# Designing a minibinder against a SnoaL-like domain protein from Bacteroidota

The surface covered by the binder is a mostly greasy groove on the target. Two target helices line it, one contributing Phe18, Phe23, Glu24 and Leu27, the other Gln60, Leu63, Ser64, Met66, Gly67 and Ser68. Strand residues Thr72, Phe75 and His95 form its floor, and Lys98 sits on a loop at the edge. Charge is sparse: Glu24 is acidic and Lys98 basic.

The target is a SnoaL-like domain protein, and the sequence may be one domain of it: MNTTMTSKDAVAGFFSAFGSGDFEGVLNAFDDNVKIVAVREGALQEGSLYGTYEGREGLQAFLSGMGSEFNTQAFDVANVMGEGNVAFANGSFTHEIKKTGKLFSSDWALMCVVENGKIKEYHFFEDSQSYTEANQ

The starting design is a 65-residue minibinder: MKRTKKQKKEVKKLFKLIKKLIKEGGDPFFLMRLYFIVKNSDDDEELDEVEKELKEEWKEVKKRR

Backbone model:
């Protein structure tokens, strides 16, 4: 019947699971058919994390890709908000790009669509120019 | 995927090390990547490499304390 958490709670729960190392909780926060957009929609390109990831394989590729490409120095969640099935979050981060040794700092925003208590759409926004420059 | 009895024991140990490292302040981006490798692997060499990486992270975490 009514087992669905609010969109805000689903997204906040995702961040809480990640921050506490509950990585099964991280995976379980998402719908089996999730669509993830890292900044730009489109095919994944060599040397970039940007693009569209779909389903369970896409989810794990997206999450693992960040651990492969970045040494993370800071990742801060400032706000999480939601109304209806849409939730937004924002914050800031600093990553070191492993292949260049350059720092990549950005504000970020996240939009999610939540259905049946699971994240079904996930679109992460950041300073793409800074990402590109740090990877050069 | 079918794991041997030895691999099942190793996987259980690796998950415990990951959990301990999170509690001790290990990098969650790094540890999440290793978690997914352990979850999806039945390759002894891959699991042995994960154990090596976790032990190195443990040493680094202990130096910072």
């Amino acid at each position: 019947m009514n087992t669905t958490m609010t969109s805000k709670d689903a997204v906040a729960g995702f961040f809480s699971a990640f921050g506490s190392g509950d990585f099964e909780g991280v995976l379980n926060a998402f719908d089996d058919n999730v669509k993830i957009v890292a900044v730009r929609e489109g095919a994944l390109q060599e040397g970039s994390l940007y693009g569209t990831y779909e389903g369970r394989e896409g989810l794990q590729a997206f999450l693992s890709g960040m651990g492969s490409e970045f040494n993370t120095q800071a990742f801060d969640v400032a706000n999480v908000m939601g109304e209806g099935n849409v939730a937004f979050a924002n914050g800031s981060f600093t990553h070191e790009i492993k292949k260049t040794g350059k720092l990549f700092s950005s504000d970020w925003a996240l939009m999610c669509v939540v259905e049946n208590g699971k994240i079904k759409e996930y679109h992460f926004f950041e300073d793409s120019q800074s990402y590109t420059e740090a990877n050069q | 995927m079918k794991r041997t009895k030895k691999q099942k024991k190793e996987v259980k140990k690796l998950f415990k090390l990951i959990k301990k490292l999170i509690k001790e302040g290990g990098d969650p981006f790094f540890l999440m990547r290793l978690y997914f490798i352990v979850k999806n692997s039945d390759d002894d060499e891959e699991l042995d490499e994960v154990e090596k990486e976790l032990k190195e992270e443990w040493k680094e975490v202990k130096k910072r304390r």

In the model of this design, most contacts came from the binder's second helix, with Ile22 on the first helix adding a few. Phe29 reached the floor of the groove, Met32 and Phe36 lay among the greasy side chains, and Tyr35 and Lys39 faced the target's Glu24.

Structures and outcomes alike are computed: a model generated each interface, and scoring it gave a prediction of binding, with nothing measured. Each trial was compared with the reference, meaning the best design up to that point.

## Trial 1: p.Tyr35Ile

Tyr35 sits on the binder's second helix. In the starting design it packed against the target's Phe23 and Glu24 and hydrogen-bonded to Glu24.

In this binder, p.Tyr35Ile was predicted to reduce binding by a large margin, so the starting design remained the reference. The model gave no reliable placement for Ile35, so its contacts cannot be read. Isoleucine has neither an aromatic ring nor a hydroxyl, and losing one or both probably hurt.

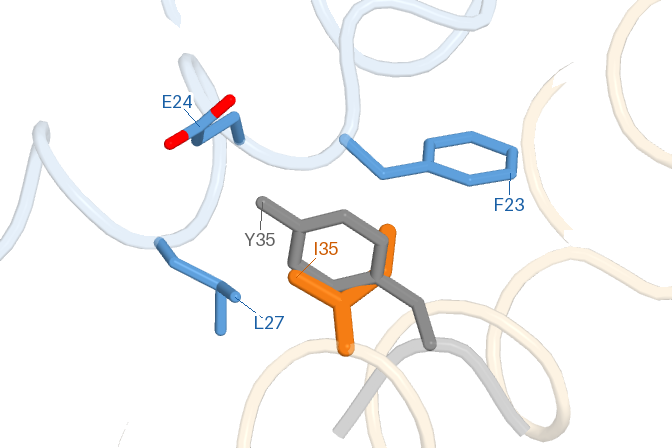
Close-up of p.Tyr35Ile, with the old side chain gray, the new one orange, and target residues Phe23, Glu24 and Leu27 blue. Throughout, dashed lines are the polar contacts of just the one model drawn; only those that persist from model to model count as bonds in the text.

## Trial 2: p.Phe30Leu

Phe30, also on the second helix, had no steady contact with the target.

The consequence of p.Phe30Leu for binding, as computed, was a plain improvement, and the variant became the reference. Leu30 only grazed the target's Gly67. Nearby, the side chain of binder Arg33 gained a hydrogen bond to the Gly67 backbone, while Ile22 lost its contact with Ser20. These small shifts do not clearly explain the gain.

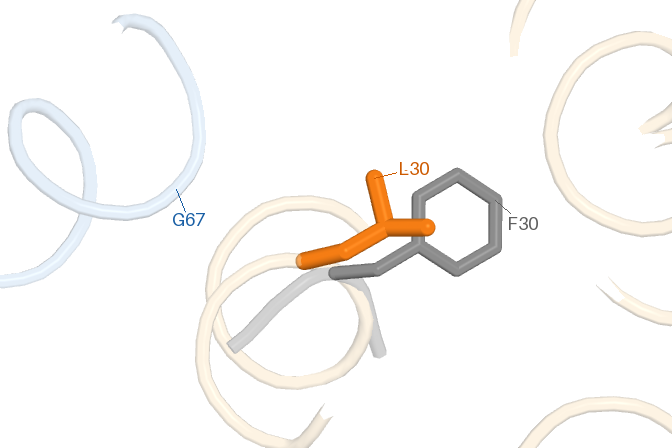
Close-up of p.Phe30Leu beside the target's Gly67.

## Trial 3: p.Phe29Tyr

Phe29, near the start of the second helix, packed on the target's Phe18, Met66, Thr72, Phe75 and His95. The replacement keeps the ring and adds a hydroxyl.

After p.Phe29Tyr, the binder was predicted to hold on to the target far more loosely than the reference did, and the reference stayed in place. Tyr29 could not be placed with confidence, so the contacts offer no explanation. A likely reason is that the added polar group suits these largely greasy surroundings poorly.

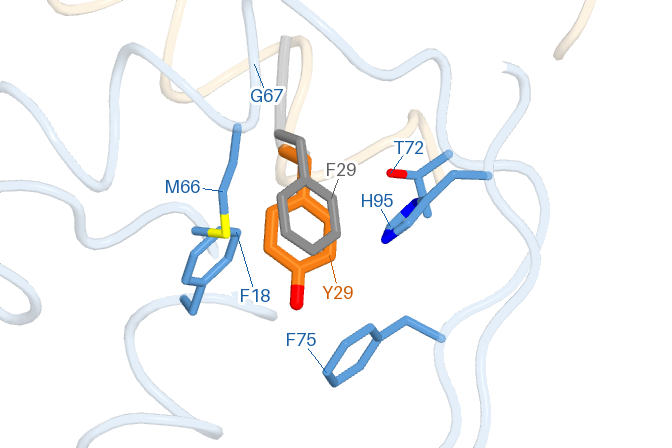
Close-up of p.Phe29Tyr with target residues Phe18, Met66, Gly67, Thr72, Phe75 and His95.

## Trial 4: p.Arg33Tyr

Arg33 lay against the target's Ser64, Gly67 and Ser68, and its side chain hydrogen-bonded to the Gly67 backbone. Its positive charge was also close to that of Lys98.

The p.Arg33Tyr variant, modelled in complex with the target, was seemingly a stronger binder, by a plain margin. It became the reference, now carrying Leu30 and Tyr33. Tyr33 kept the packing on all three residues but not the hydrogen bond, and Ile22 regained Ser20. Relief from the repulsion between like charges is a plausible cause.

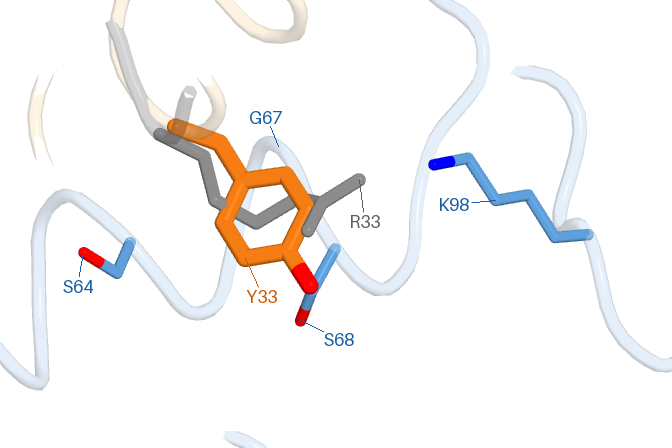
Close-up of p.Arg33Tyr with target residues Ser64, Gly67, Ser68 and Lys98.

## Trial 5: p.Phe29Tyr in the updated reference

The same replacement was tried again, now alongside Leu30 and Tyr33. Phe29 still packed on Phe18, Met66, Thr72, Phe75 and His95 of the target.

In this binder, p.Phe29Tyr was predicted to reduce binding severely, and it was not carried forward. This time the new side chain could be placed: it kept Phe18, Thr72 and Phe75 but lost Met66 and His95. Ile22 also lost Ser20. The lost packing fits the idea that a hydroxyl is unwelcome here.

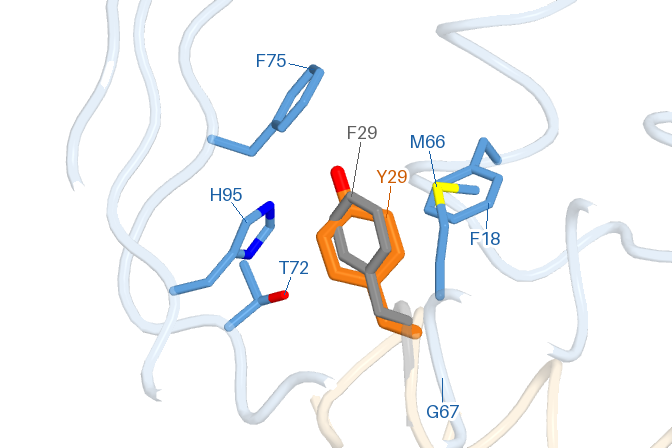
Close-up of p.Phe29Tyr in the updated reference, with target residues Phe18, Met66, Gly67, Thr72, Phe75 and His95.

## Trial 6: p.Met32Ala

Met32, midway along the interface helix, packed on the target's Phe18, Phe23 and Leu63. Alanine removes most of that side chain.

For p.Met32Ala, the computed consequence was that binding held at about the same level, and the reference was unchanged. Ala32 still touched Phe18 and Phe23 but no longer Leu63, while the binder's Phe36 picked up Gln60. That new contact may have offset the loss.

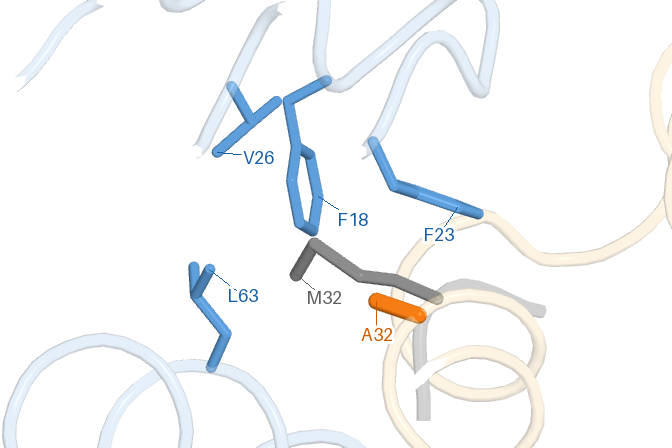
Close-up of p.Met32Ala with target residues Phe18, Phe23, Val26 and Leu63.

## Trial 7: p.Asp27Asn

Asp27 sits in the loop just before the second helix. Its side chain hydrogen-bonded to the backbone of the target's Thr72 and packed against that residue. Asparagine is nearly the same size but uncharged.

After p.Asp27Asn, the binder was expected to hold on far more loosely than the reference did, so Asp27 was kept. Asn27 retained the hydrogen bond but not the packing on Thr72, and Ile22 lost Ser20. Losing the negative charge probably weakened the surviving hydrogen bond.

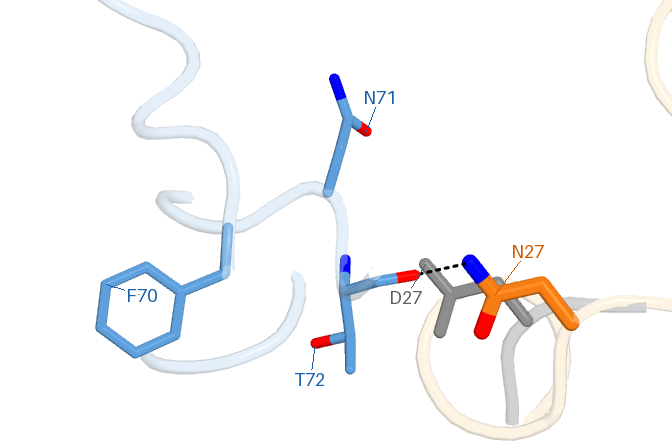
Close-up of p.Asp27Asn with target residues Phe70, Asn71 and Thr72.

## Trial 8: p.Ile18Met

Ile18, on the binder's first helix, made only a light contact with the target's Phe23.

The p.Ile18Met variant, modelled in complex with the target, was seemingly no different as a binder, and the reference stood. Met18 made no steady contact, and Ile22 lost its packing on Phe23. The exchange was between two greasy side chains at the rim, where little contact was at stake.

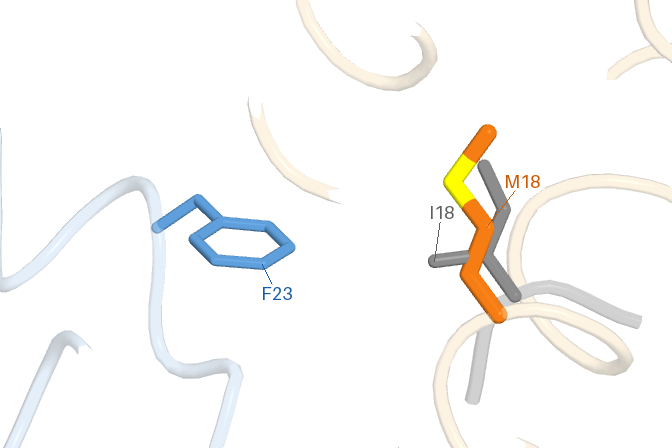
Close-up of p.Ile18Met beside the target's Phe23.

## Trial 9: p.Leu30Trp

Leu30, carried since the second trial, brushed against the target's Gly67 and Lys98. Tryptophan offers a much larger aromatic surface.

In this binder, p.Leu30Trp was predicted to leave binding about unchanged, and Leu30 was retained. Trp30 packed on Lys98, but the neighbouring Leu31 lost its contact with Phe23. The gain and the loss may have cancelled out.

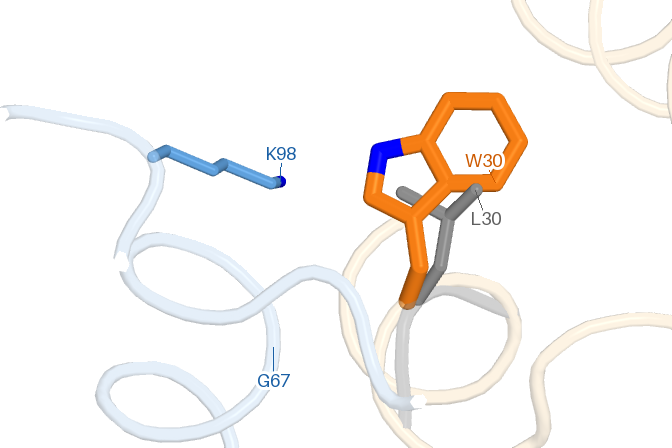
Close-up of p.Leu30Trp with target residues Gly67 and Lys98.

## Trial 10: p.Tyr33Met

Tyr33, carried since the fourth trial, packed on the target's Ser64, Gly67 and Ser68. Methionine is uncharged too, but flexible and not aromatic.

For p.Tyr33Met, the predicted consequence was that binding held, and the reference did not change. Met33 packed on the same three residues. An aromatic ring therefore seems unnecessary here, and both side chains avoid placing a positive charge near Lys98.

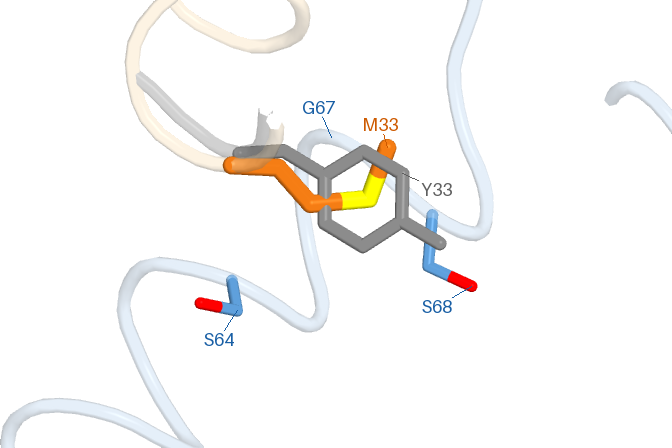
Close-up of p.Tyr33Met with target residues Ser64, Gly67 and Ser68.

## Trial 11: p.Phe36Val

Phe36, one turn along the helix from Met32, packed on the target's Leu27 and Leu63. Valine is much smaller.

After p.Phe36Val, the binder was predicted to hold on about as tightly as the reference did, and Phe36 stayed. Val36 gave up both leucines and packed on Gln60 and Ser64 instead. Around it, Met32 gained Val26 and Leu27, and Ile18 packed on Phe23. These neighbouring contacts may have made up for the smaller side chain.

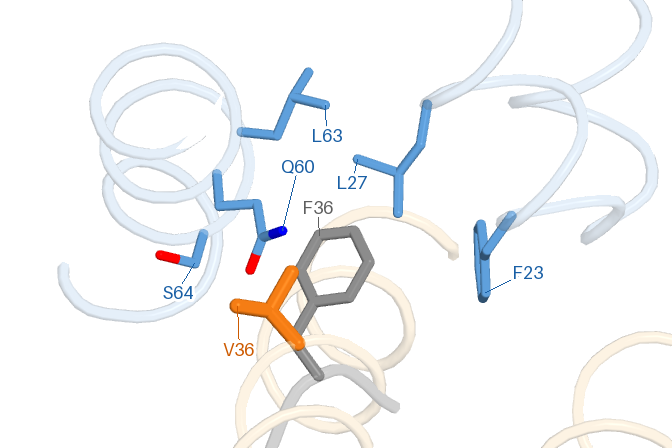
Close-up of p.Phe36Val with target residues Phe23, Leu27, Gln60, Leu63 and Ser64.

## Trial 12: p.Phe36Leu

The same position was tested with leucine, which lies between valine and phenylalanine in size. Phe36 again started from its packing on Leu27 and Leu63.

The p.Phe36Leu variant, modelled in complex with the target, was seemingly a stronger binder, by a plain margin. It became the reference, with Leu30, Tyr33 and Leu36 together. Leu36 kept Leu27, exchanged Leu63 for Gln60, and left Met32 packing on Val26 and Leu27 and Lys39 on Leu27. Its intermediate size may let it hold Leu27 while leaving room for its neighbours.

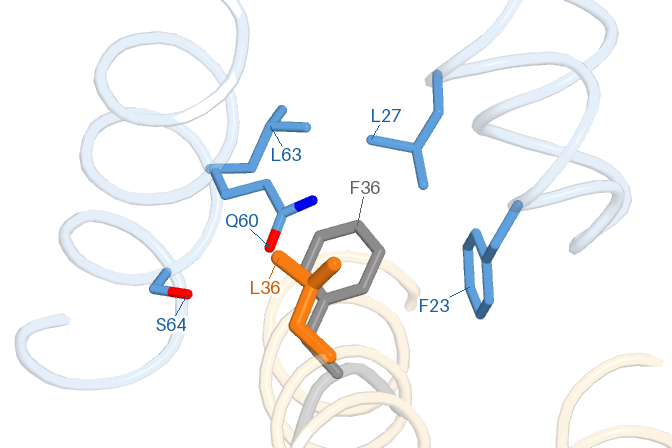
Close-up of p.Phe36Leu with target residues Phe23, Leu27, Gln60, Leu63 and Ser64.

## Trial 13: p.Phe29Tyr with Leu36 in place

Tyrosine was tried once more at position 29, where Phe29 still packed on Phe18, Met66, Thr72, Phe75 and His95.

In this binder, p.Phe29Tyr was predicted to reduce binding, again by a large margin, and Phe29 remained. Tyr29 lost only Met66 of its direct contacts. Leu36 gained Leu63, while Ile22 lost Ser20. So much packing survived that contacts alone do not account for the drop; the cost of burying a hydroxyl remains the likeliest reason.

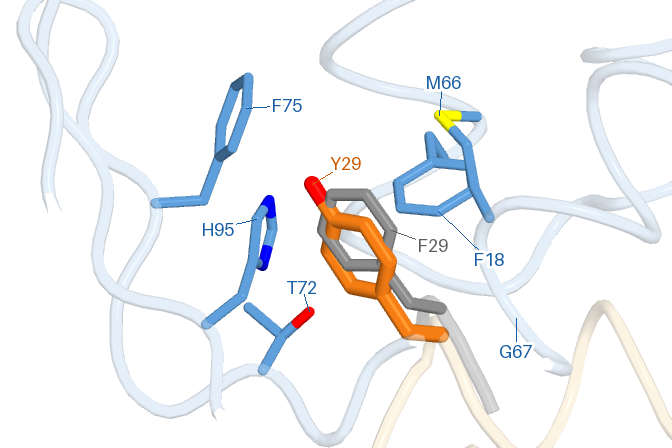
Close-up of p.Phe29Tyr with Leu36 in place, showing target residues Phe18, Met66, Gly67, Thr72, Phe75 and His95.

## Trial 14: p.Lys39Met

Lys39, toward the far end of the interface helix, formed a salt bridge with the target's Glu24 and packed on Leu27. Methionine can pack but carries no charge.

For p.Lys39Met, the computed consequence was that binding held, and Lys39 stayed in the reference. Met39 still packed on Leu27, and Leu36 gained Leu63. The salt bridge was gone, as were Tyr35's packing on and hydrogen bond to Glu24. Added greasy contact may have compensated for these polar losses.

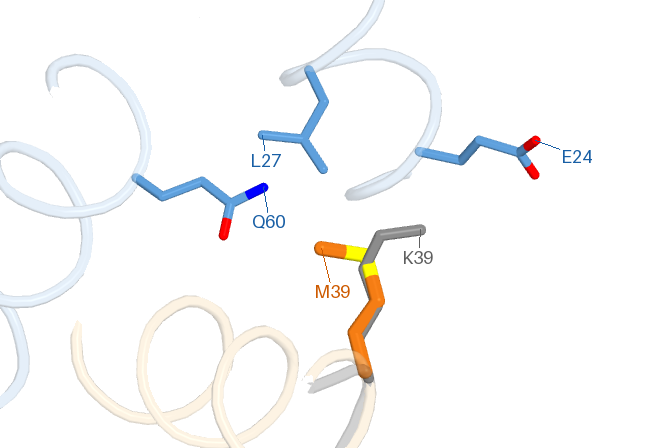
Close-up of p.Lys39Met with target residues Glu24, Leu27 and Gln60.

## Trial 15: p.Phe29Asp

At position 29, a short, negatively charged side chain now replaced the ring that packed on Phe18, Met66, Thr72, Phe75 and His95.

After p.Phe29Asp, the binder was predicted to hold on far more loosely than the reference did, and the replacement was dropped. Asp29 formed a hydrogen bond to Thr72, but all the former packing disappeared. One polar contact probably could not repay the loss of the ring and the burial of a charge.

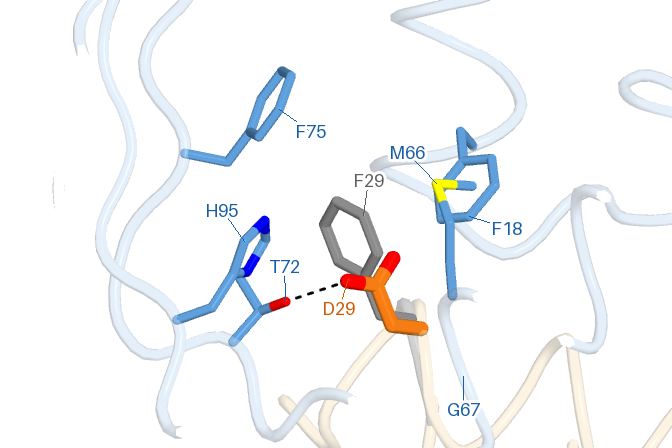
Close-up of p.Phe29Asp with target residues Phe18, Met66, Gly67, Thr72, Phe75 and His95.

## Trial 16: p.Asp27His

Asp27 was still hydrogen-bonded through its side chain to the Thr72 backbone and packed on that residue. Histidine is larger and lacks the negative charge.

The p.Asp27His variant, modelled in complex with the target, was seemingly a much weaker binder, so Asp27 was kept. As with asparagine, the hydrogen bond survived and the packing on Thr72 did not; Leu36 gained Leu63. Loss of the acid's charge is an explanation that fits both replacements.

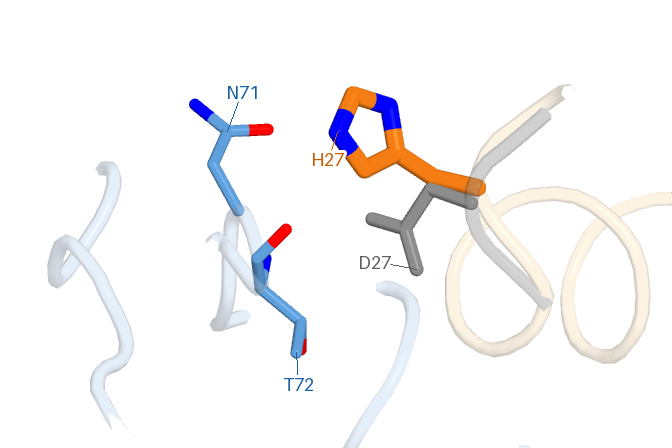
Close-up of p.Asp27His with target residues Asn71 and Thr72.

## Trial 17: p.Leu30Ile

Leu30 still only skimmed the target's Gly67 and Lys98. Isoleucine has the same greasy character but branches closer to the backbone.

In this binder, p.Leu30Ile was predicted not to alter binding appreciably, and the reference stood. Ile30 packed on Asn71 instead. The two side chains are so alike in size and polarity that a similar result is unsurprising.

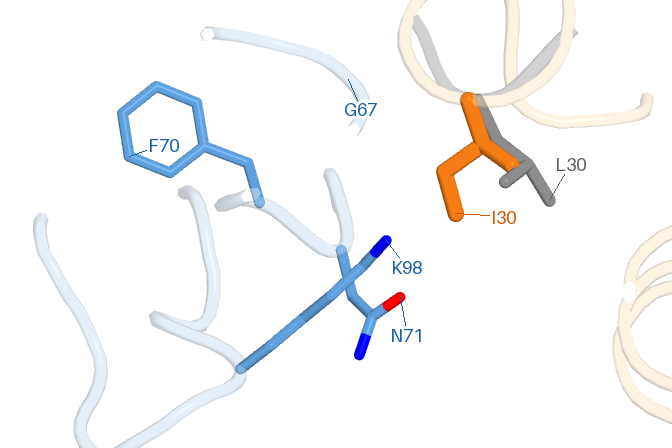
Close-up of p.Leu30Ile with target residues Gly67, Phe70, Asn71 and Lys98.

## The overall best design

The best design was the one reached in trial 12, carrying p.Phe30Leu/p.Arg33Tyr/p.Phe36Leu. It was predicted to bind far better than the starting design, and its interface was modelled with confidence: MKRTKKQKKEVKKLFKLIKKLIKEGGDPFLLMYLYLIVKNSDDDEELDEVEKELKEEWKEVKKRR

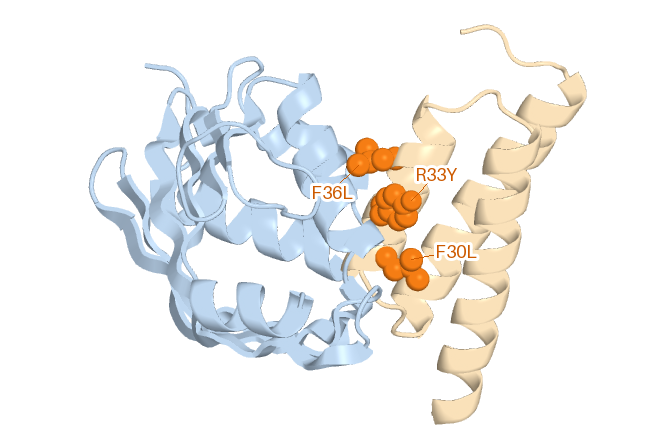
The whole final complex, with the target pale blue, the binder pale orange, and the side chains that differ from the starting design shown as orange spheres.

## What this target wants from a binder

The predictions favor a greasy helix face in the groove, anchored by phenylalanine at binder position 29. Tyrosine there was predicted to be far worse in three successive backgrounds, and aspartate was also far worse, so polar or charged groups are best avoided at that point.

Position 27 favors aspartate beside Thr72. Neither asparagine nor histidine sufficed, although both kept the hydrogen bond, which suggests that the negative charge matters. Position 35 favors tyrosine over isoleucine, the only alternative tried. Its ring against Phe23 may count for more than its hydrogen bond to Glu24, since the lysine-to-methionine change at position 39 cost that bond without a predicted penalty.

Near Lys98, position 33 favors an uncharged side chain that can pack: tyrosine and methionine were predicted to be equivalent, and arginine was worse than tyrosine. At position 36, leucine was favored over both phenylalanine and valine, pointing to a medium-sized greasy side chain near Leu27.

Other positions look more forgiving. Position 30 accepted leucine, isoleucine or tryptophan about equally, with leucine favored over the original phenylalanine for reasons the contacts leave unclear. Position 18 tolerated methionine, position 32 tolerated alanine before Leu36 was introduced, and position 39 did not seem to need its salt bridge. Ile22, Pro28, Leu31 and Asn40 also touch the target in the final model, but they were never varied, so their importance remains open.